# Mutating a minibinder against the ribosomal silencing factor RsfS

The target is the ribosomal silencing factor RsfS from Candidatus Schekmanbacteria.

Target sequence: MQAVQFALDKKAEEPVVFDVRKFTSIADYFFICHGNSDRQVKAITENIIEQFKNTGIKHLSAEGFGQCTWVILDYSDVIVHVFRKEERDYYNLEGLWGDATRVKIATAKKQG

Starting binder sequence: GFFLEENMSPEEQALARIHRFMVRKAIRRLRRDPSPENFEKARRYLAEQGKLSPRKLRVFRAALAEVLAEFQ

Co-folded model of the target and the binder:
């Protein structure tokens, strides 16, 4: 899950990955994170897009990038959600998928 | 537009947006590659929505109608 690493490089907060394969056939994983401002959301989103592009992977679609309060990127098997903090709390998307299995995110970055 | 988004709960608003995104994804995949595999994926996705509560199903139906109008 390289998207998690790309988001963390731009200080995305509270990353969560849901394995949604048992609940929908449209994707395998939802990745959710937030930035504290629309500018941070933009920075996180741009880094994800640029770093995937550098590995030869392009998103199939993107929505919400003009406002950067809730950006959704389609990376085929992975759907990326980059929220502004206020919108993450307001919509509570994690509550909608709370029955899905959370995938453990490797936290080896603490080793620096 | 059948549900006014300002009358929906935050949960329903989020669900509507996700439904629109996912319906667009399914349609674009079929248009790009109308293989039996992708038809099965679309069929399965639609069948999954039949399990929604009546209120959530109405949210999905509105999202579906809105997206289908976009693709005319």
């Amino acid at each position: 899950m390289q998207a998690v690493q790309f988001a963390l490089d731009k200080k995305a907060e509270e990353p969560v990955v849901f394995d949604v394969r048992k609940f929908t056939s449209i994707a395998d994983y939802f990745f959710i994170c937030h930035g504290n401002s629309d500018r941070q959301v933009k920075a996180i989103t741009e880094n994800i897009i640029e770093q995937f592009k550098n590995t030869g992977i392009k998103h199939l679609s993107a929505e919400g990038f003009g406002q950067c309060t809730w950006v959704i990127l389609d990376y085929s098997d992975v759907i990326v959600h980059v929220f502004r903090k206020e919108e993450r709390d307001y919509y509570n998307l994690e509550g909608l998928w709370g029955d899905a299995t959370r995938v453990k995110i490797a936290t080896a970055k603490k080793q620096g | 537009g059948f549900f006014l988004e300002e009358n929906m709960s935050p949960e329903e608003q989020a669900l509507a947006r996700i439904h629109r995104f996912m319906v667009r994804k399914a349609i674009r995949r079929l248009r790009r590659d109308p293989s039996p595999e992708n038809f099965e994926k679309a069929r399965r996705y639609l069948a999954e929505q039949g399990k929604l509560s009546p209120r959530k199903l109405r949210v999905f139906r509105a999202a579906l109608a809105e997206v289908l109008a976009e693709f005319q």

All structures and binding outcomes described here are computed predictions, not measurements.

## Round 1: E11D

In the starting binder, our first parent, E11 lies in helix 1 against target L96. With E11D, computed binding is essentially unchanged, and the parent is kept.

D11 still reaches L96. Aspartate has the same charge as glutamate and is one methylene shorter, so that extra length appears dispensable here.

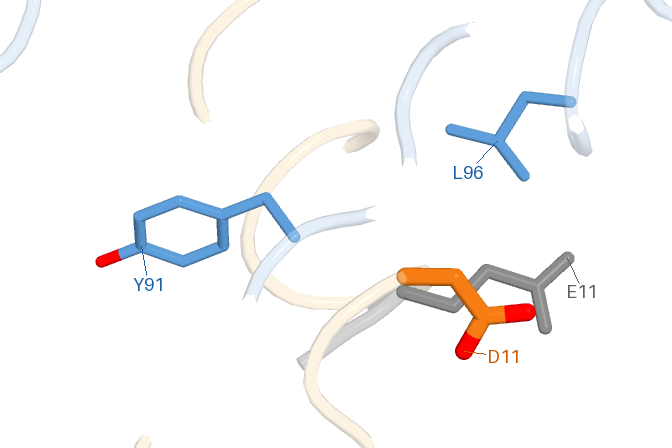
E11D beside target Y91 and L96, with the old side chain in gray, the new one in orange and target residues in blue. Only one of the repeated predictions is pictured each time, with dashes for its possible hydrogen bonds; the text follows the consensus of the predictions, so the two can differ.

## Round 2: R24W

Binder R24, in helix 1, lies against target E63 and forms a salt bridge with it. The R24W variant underperforms in silico and is dropped.

W24 finds no lasting contact, and binder R20 pairs with E63 instead. A neutral indole cannot replace the ionic interaction, and the substitute bridge apparently does not make up the loss.

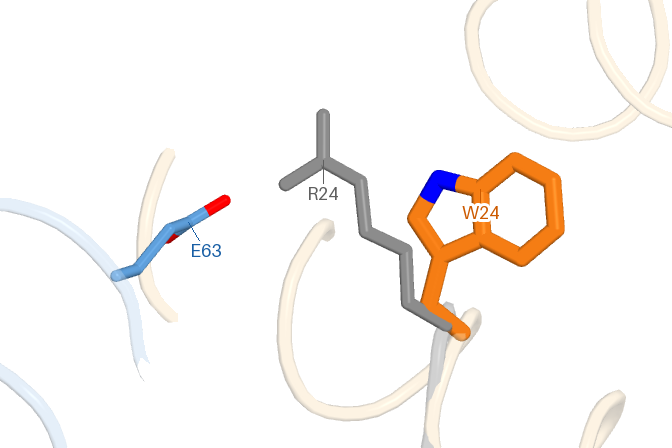
R24W with target E63.

## Round 3: I18L + A26P + K41R

In binder helix 1, I18 rests on target W70 and L93, while A26 grazes target I26. In helix 2, the backbone of K41 hydrogen-bonds to target S25. Computed binding goes down with the triple mutation, so the parent stays.

L18 turns to target F30 and W97, P26 presses against target I26, and R41 loses the hydrogen bond. Binder F21 and K25 both leave target I79. Proline lacks the amide hydrogen that a helix needs, which makes A26P a plausible culprit, though the three effects cannot be separated.

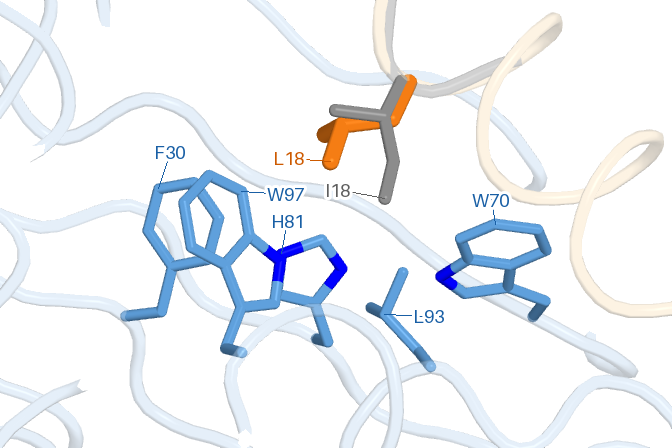
I18L among target F30, W70, H81, L93 and W97.

## Round 4: E48Q

E48, in binder helix 2, touches target T24 and S25 and makes hydrogen bonds to S25, including its backbone. E48Q is expected to be a stronger binder and becomes the parent.

Q48 has no persistent target contact in this model, while binder L15 gains one with target L96. The local contacts do not explain the gain. One possibility is that a neutral amide is easier to place than a carboxylate beside the backbone carbonyls of this target loop.

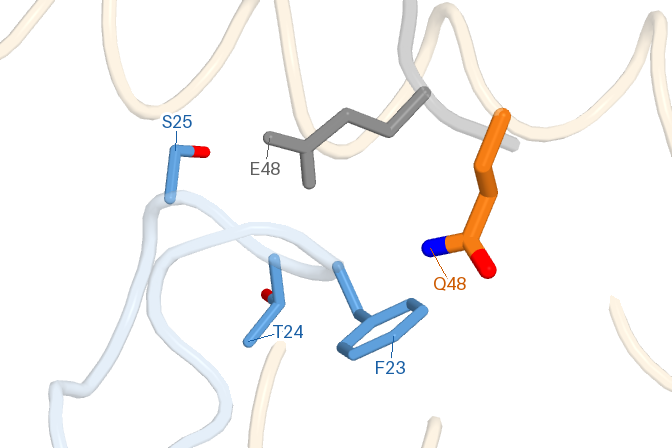
E48Q near target F23, T24 and S25.

## Round 5: L4T

L4 sits in a loop near the binder's N terminus, without a stable contact to the target. L4T performs about as well as the parent in silico and is not adopted.

T4 is equally uninvolved, which probably explains why exchanging a hydrophobic side chain for a small polar one matters so little.

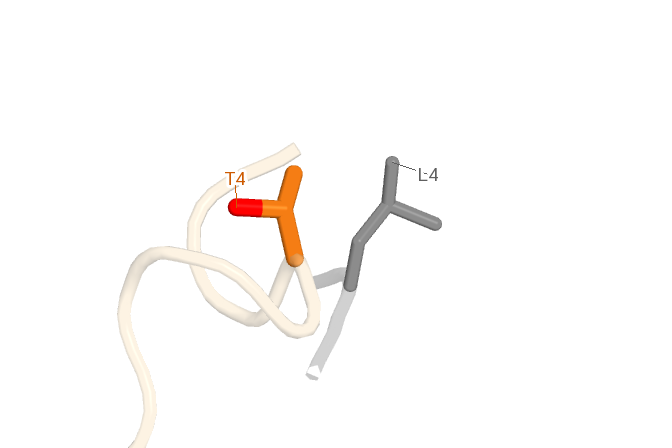
L4T, with no target residue near enough to be drawn.

## Round 6: E11K + R28Q + R32A

All three positions are in binder helix 1. E11 touches target L96, while R28 and R32 brush target S61 and L60, respectively. This variant is expected to be a weaker binder and is set aside.

K11 stays on L96, Q28 remains marginal, and A32 loses touch with the target. Binder R17 even gains a salt bridge to target E63. These contacts offer no clear cause, although losing two arginines may weaken longer-range attraction to target E63 and D74.

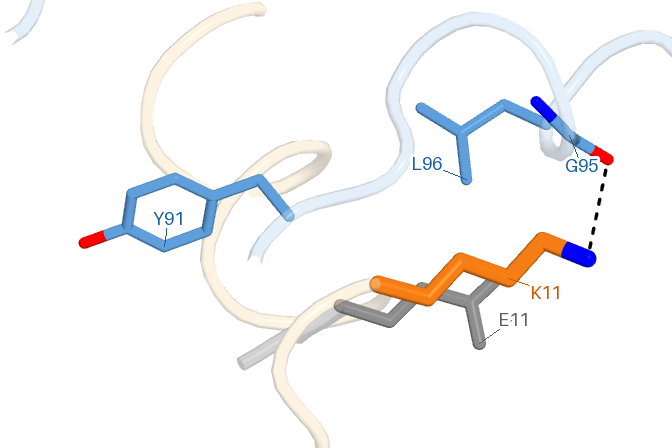
E11K beside target Y91, G95 and L96.

## Round 7: E11F + Q13L + F21R

Along binder helix 1, E11 meets target L96 and Q13 meets target Y91. F21 lies across target E63, I72, D74 and I79. Computed binding goes down sharply, and the mutations are discarded.

The variant cannot be placed reliably on the target, so no new contacts can be read. F21R is a reasonable suspect: despite the acids nearby, it puts a charge where an aromatic ring covered two isoleucines. The other two mutations may also contribute.

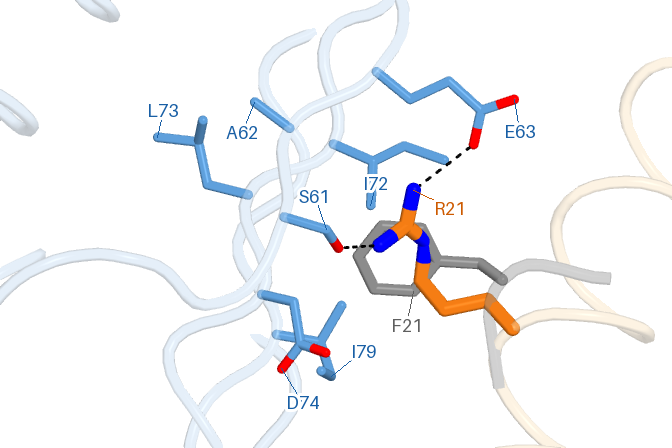
F21R with target S61, A62, E63, I72, L73, D74 and I79.

## Round 8: M22K + R44L

Binder M22, in helix 1, nestles against target I26 and F30, and R44, in helix 2, leans on target S25. The double mutant underperforms by a wide margin in silico, leaving the E48Q parent in place.

K22 keeps the I26 contact but loses F30, and L44 no longer holds S25. Bringing a charged amine into a hydrophobic patch is probably costly, and the lost loop contact may add to the penalty.

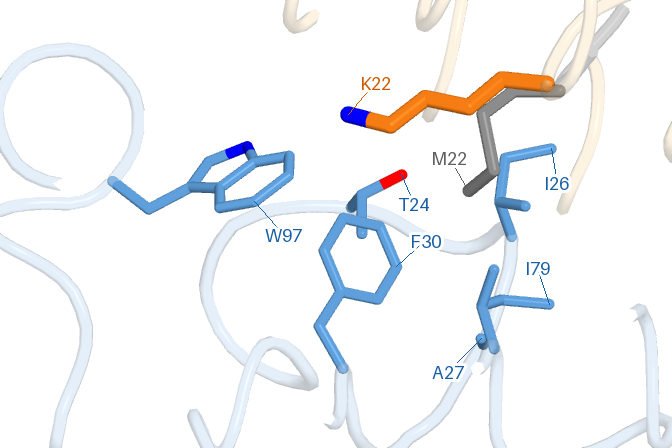
M22K among target T24, I26, A27, F30, I79 and W97.

## Round 9: E11Y + R28H

Here again, binder E11 touches target L96 and binder R28 skims target S61. The pair lowers computed binding and is not kept.

Y11 preserves the L96 contact without adding another, while H28 falls out of reach. As in round 6, an arginine is lost at position 28, so its charge may matter more than its faint contact suggests. Neither round tests that alone.

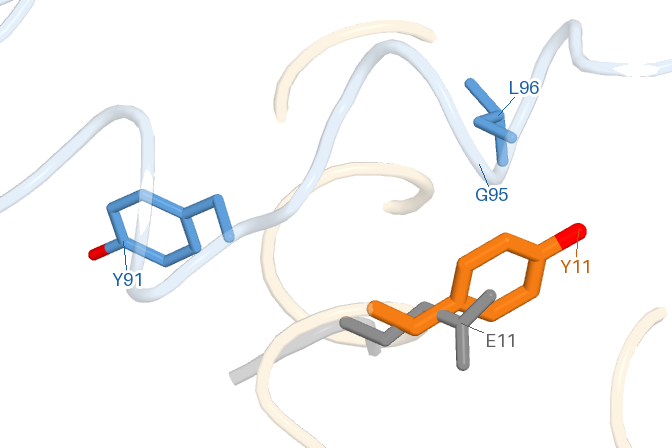
E11Y beside target Y91, G95 and L96.

## Round 10: I18V

In the current parent, binder I18 occupies a largely hydrophobic pocket formed by target F30, W70, H81, L93 and W97. Computed binding holds roughly level with I18V, and the parent remains.

The smaller valine retains F30, W70 and L93 but gives up H81 and W97. The pocket seems to tolerate some variation in the size of an aliphatic side chain.

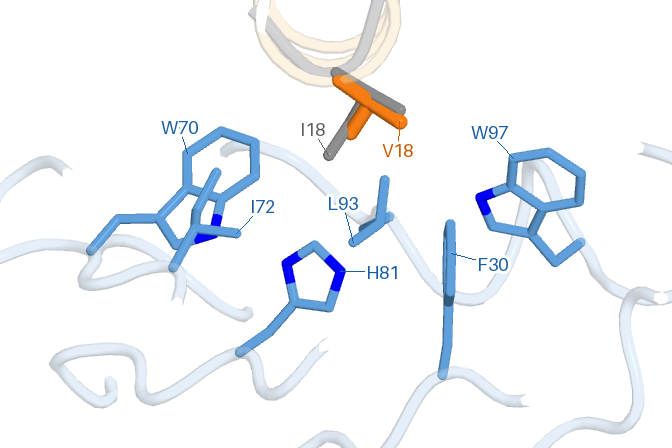
I18V among target F30, W70, I72, H81, L93 and W97.

## Round 11: E11R + A14L + A42N

In binder helix 1, E11 contacts target L96 and A14 fits against target W70 and Y91. A42, in helix 2, only grazes target I26. The variant is expected to bind about as well as the parent, which it does not replace.

The binder nevertheless shifts. R11 moves to target Y90 and Y91 and forms a salt bridge with target E87, but also approaches the like charge of target R84. L14 touches only W70, and N42 hydrogen-bonds to target S25. Binder R17 loses its hydrogen bond to the W70 backbone and pairs with target E63. Gains and losses appear to cancel.

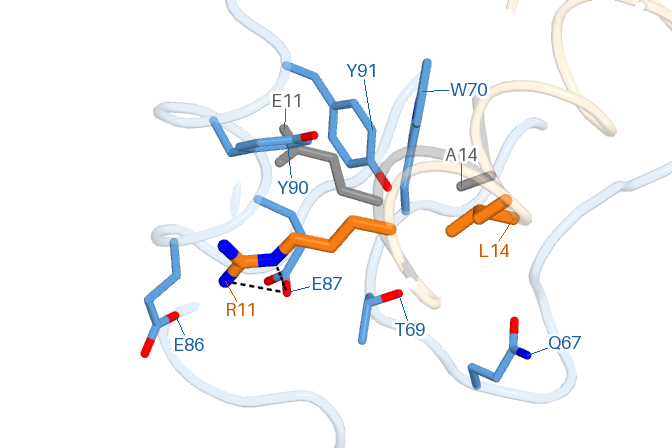
E11R and A14L, with the old binder overlaid on the new pose, near target Q67, T69, W70, E86, E87, Y90 and Y91.

## Round 12: K25L + Y45F

Binder K25, in helix 1, lies along target I26 and I79, forms a salt bridge with target D74 and hydrogen-bonds to the backbone of target S76. Y45, in helix 2, touches target T24 and I26, and its backbone bonds to target S25. A much weaker binder is expected from these mutations, and both are dropped.

L25 still touches I26 and D74 but can make neither polar interaction, and F45 keeps only I26. Binder R29 takes over the bridge to D74, evidently without rescuing the design. Lysine probably suits this site because it combines a hydrocarbon stem with a charged tip, though Y45F may share the blame.

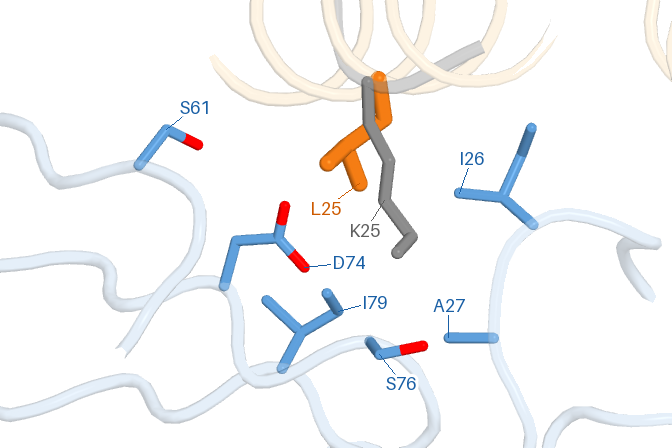
K25L with target I26, A27, S61, D74, S76 and I79.

## Round 13: Q13N + A26I + R28N

In binder helix 1, Q13 rests on target Y91, while A26 and R28 lightly touch target I26 and S61, respectively. In silico the variant underperforms, so the parent is retained.

The shorter N13 hardly reaches Y91, and N28 loses S61. The new isoleucine makes fuller contact with target I26, but binder M22 comes away from target F30. Added bulk may disturb neighboring packing, and asparagine's low helix propensity could also count.

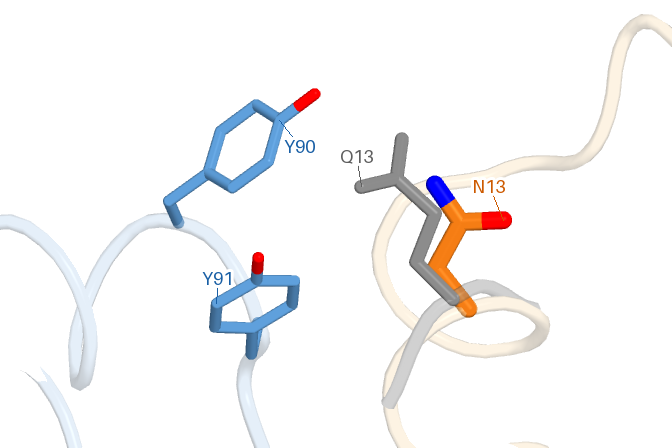
Q13N near target Y90 and Y91.

## Round 14: A14G + I18L

These binder residues are one helical turn apart. A14 contacts target W70 and Y91, and I18 fills the pocket of target F30, W70, H81, L93 and W97. Together the mutations outperform the parent in silico, and both are carried forward.

G14 makes only glancing contacts, while L18 settles against F30, L93 and W97. Binder E11 moves from target L96 to N92, and binder Q48 gains a hydrogen bond to the backbone of target R21. Removing a methyl group may let the helix reseat around the leucine. I18L also appeared in the weaker variant of round 3, so its value may depend on the accompanying mutations.

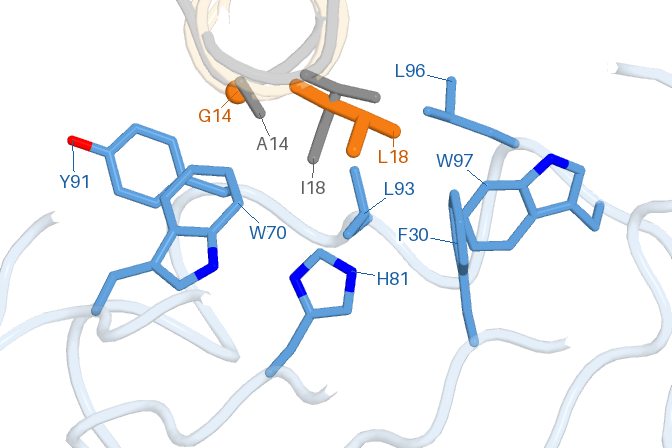
I18L and A14G among target F30, W70, H81, Y91, L93, L96 and W97.

## Round 15: R17H + R28Y + R44E

Binder R17 lies over target W70 and I72 and hydrogen-bonds to the W70 backbone. R28 brushes target S61 and E63, and R44 rests against target S25. Computed binding drops steeply, and none of the three is kept.

H17 touches W70 but loses I72 and the hydrogen bond. Y28 has no lasting partner, and E44 scarcely reaches S25. Binder Q48 also loses its bond to target R21. Both the lost contacts and the large reduction in positive charge are plausible causes.

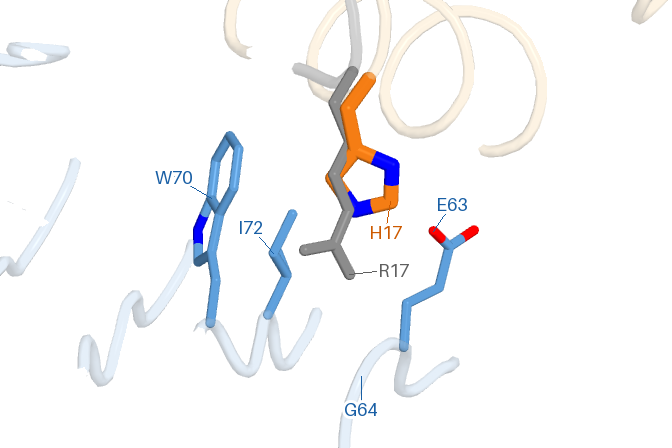
R17H with target E63, G64, W70 and I72.

## Round 16: R17E + R24P + K56Q

In the parent, R17 engages target W70 and I72, and R24 forms a salt bridge with target E63. K56, in binder helix 3, just reaches target L96. This combination is expected to be a far weaker binder and is discarded.

E17 retains only a contact with W70, without the hydrogen bond, while P24 and Q56 make no stable contacts. The likely costs include an acid near target E63, a missing salt bridge and a proline within the main binding helix.

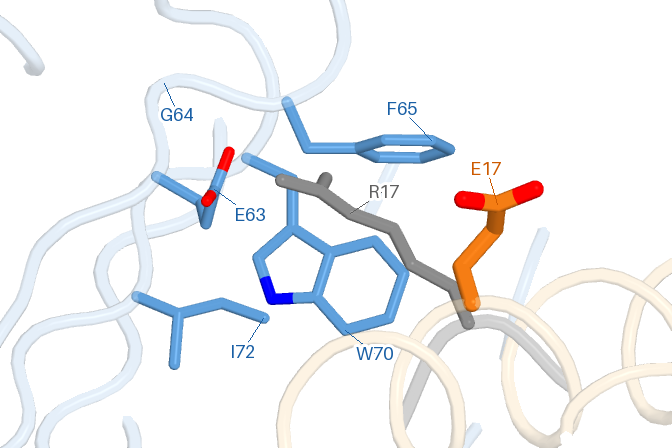
R17E with target E63, G64, F65, W70 and I72.

## Round 17: E11Q + R29A + K56R

Binder E11 now touches target N92. R29, in helix 1, contacts target I26 and hydrogen-bonds to its backbone, while K56 grazes target L96. Computed binding goes up, and the triple mutant becomes the parent.

Q11 hydrogen-bonds to the N92 backbone and regains L96. A29 leaves the interface, but binder K25 picks up a bond to the I26 backbone, and R56 remains peripheral. Glutamine can donate a hydrogen bond where glutamate cannot, which may help, although E11Q is not tested alone.

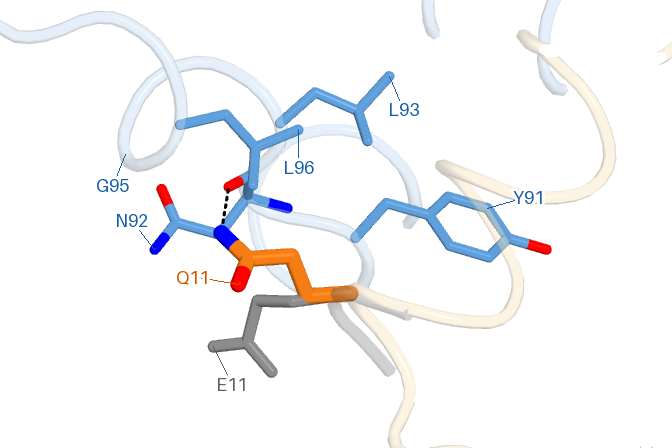
E11Q beside target Y91, N92, L93, G95 and L96.

## Round 18: L15F + L57R + R58A

L15, in binder helix 1, lies against target L96, whereas L57 and R58, in helix 3, have no regular target contact. The variant outperforms its parent in silico, and all three mutations are adopted.

F15 stays on L96, and R57 and A58 remain off the interface. Binder Q13, L18 and A26 gain contact with target Y91, L93 and I26, respectively, while K25 loses its bond to the I26 backbone. The larger ring may cover L96 better, but an indirect effect from helix 3 is also possible.

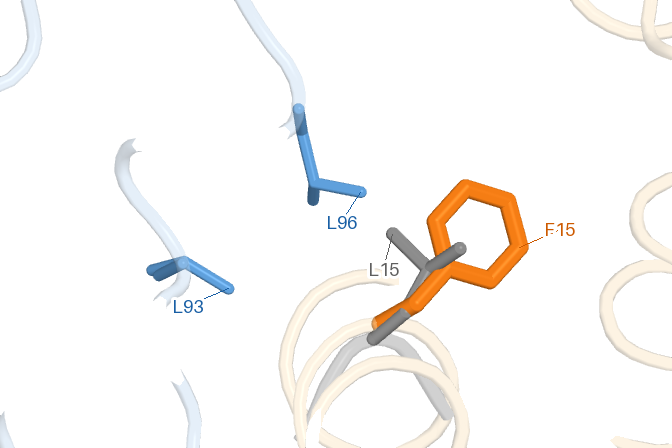
L15F beside target L93 and L96.

## The final design

The best design carries E11Q + A14G + L15F + I18L + R29A + E48Q + K56R + L57R + R58A. It is expected to be a much stronger binder than the starting sequence, and its interface is predicted with confidence.

Final binder sequence: GFFLEENMSPQEQGFARLHRFMVRKAIRALRRDPSPENFEKARRYLAQQGKLSPRRRAVFRAALAEVLAEFQ

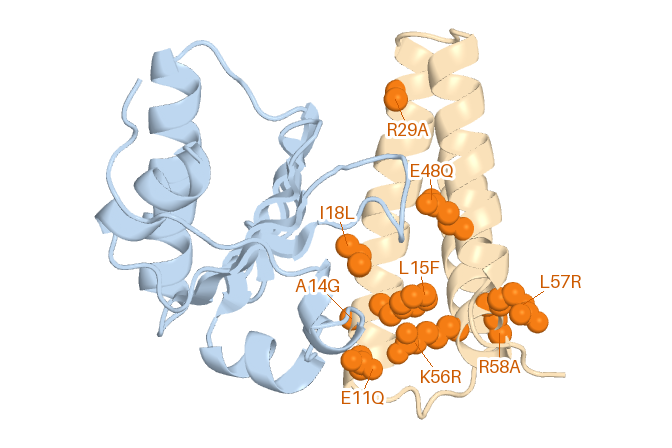
The final complex, with the target in pale blue, the binder in pale orange and side chains that differ from the start as orange spheres.

## What the predictions favor against RsfS

The predictions favor a hydrophobic stripe along binder helix 1. It has leucine or a similar aliphatic residue at 18 against target F30 and L93, phenylalanine at 21 over target I72 and I79, and methionine at 22 against target I26 and F30. The best design extends it with F15 on target L96 and leaves room with glycine at 14.

Long basic side chains are favored alongside this stripe: binder R17 for the target W70 backbone, R24 for target E63, and K25 for target D74 and the S76 backbone. Neutral amides suit the target's loops, with binder Q11 bonding to N92 and Q48 to the backbone of R21, K22 and S25. Binder K41, R44 and Y45 help hold that same S25 loop.

The models argue against charges at 21 or 22, prolines in helix 1, and replacing the basic residues at 17, 24 or 25. Every variant that replaces R28 or R44 also has lower computed binding. Most of these warnings come from combined mutations and are therefore tentative; only R24W and E48Q change computed binding as single mutations.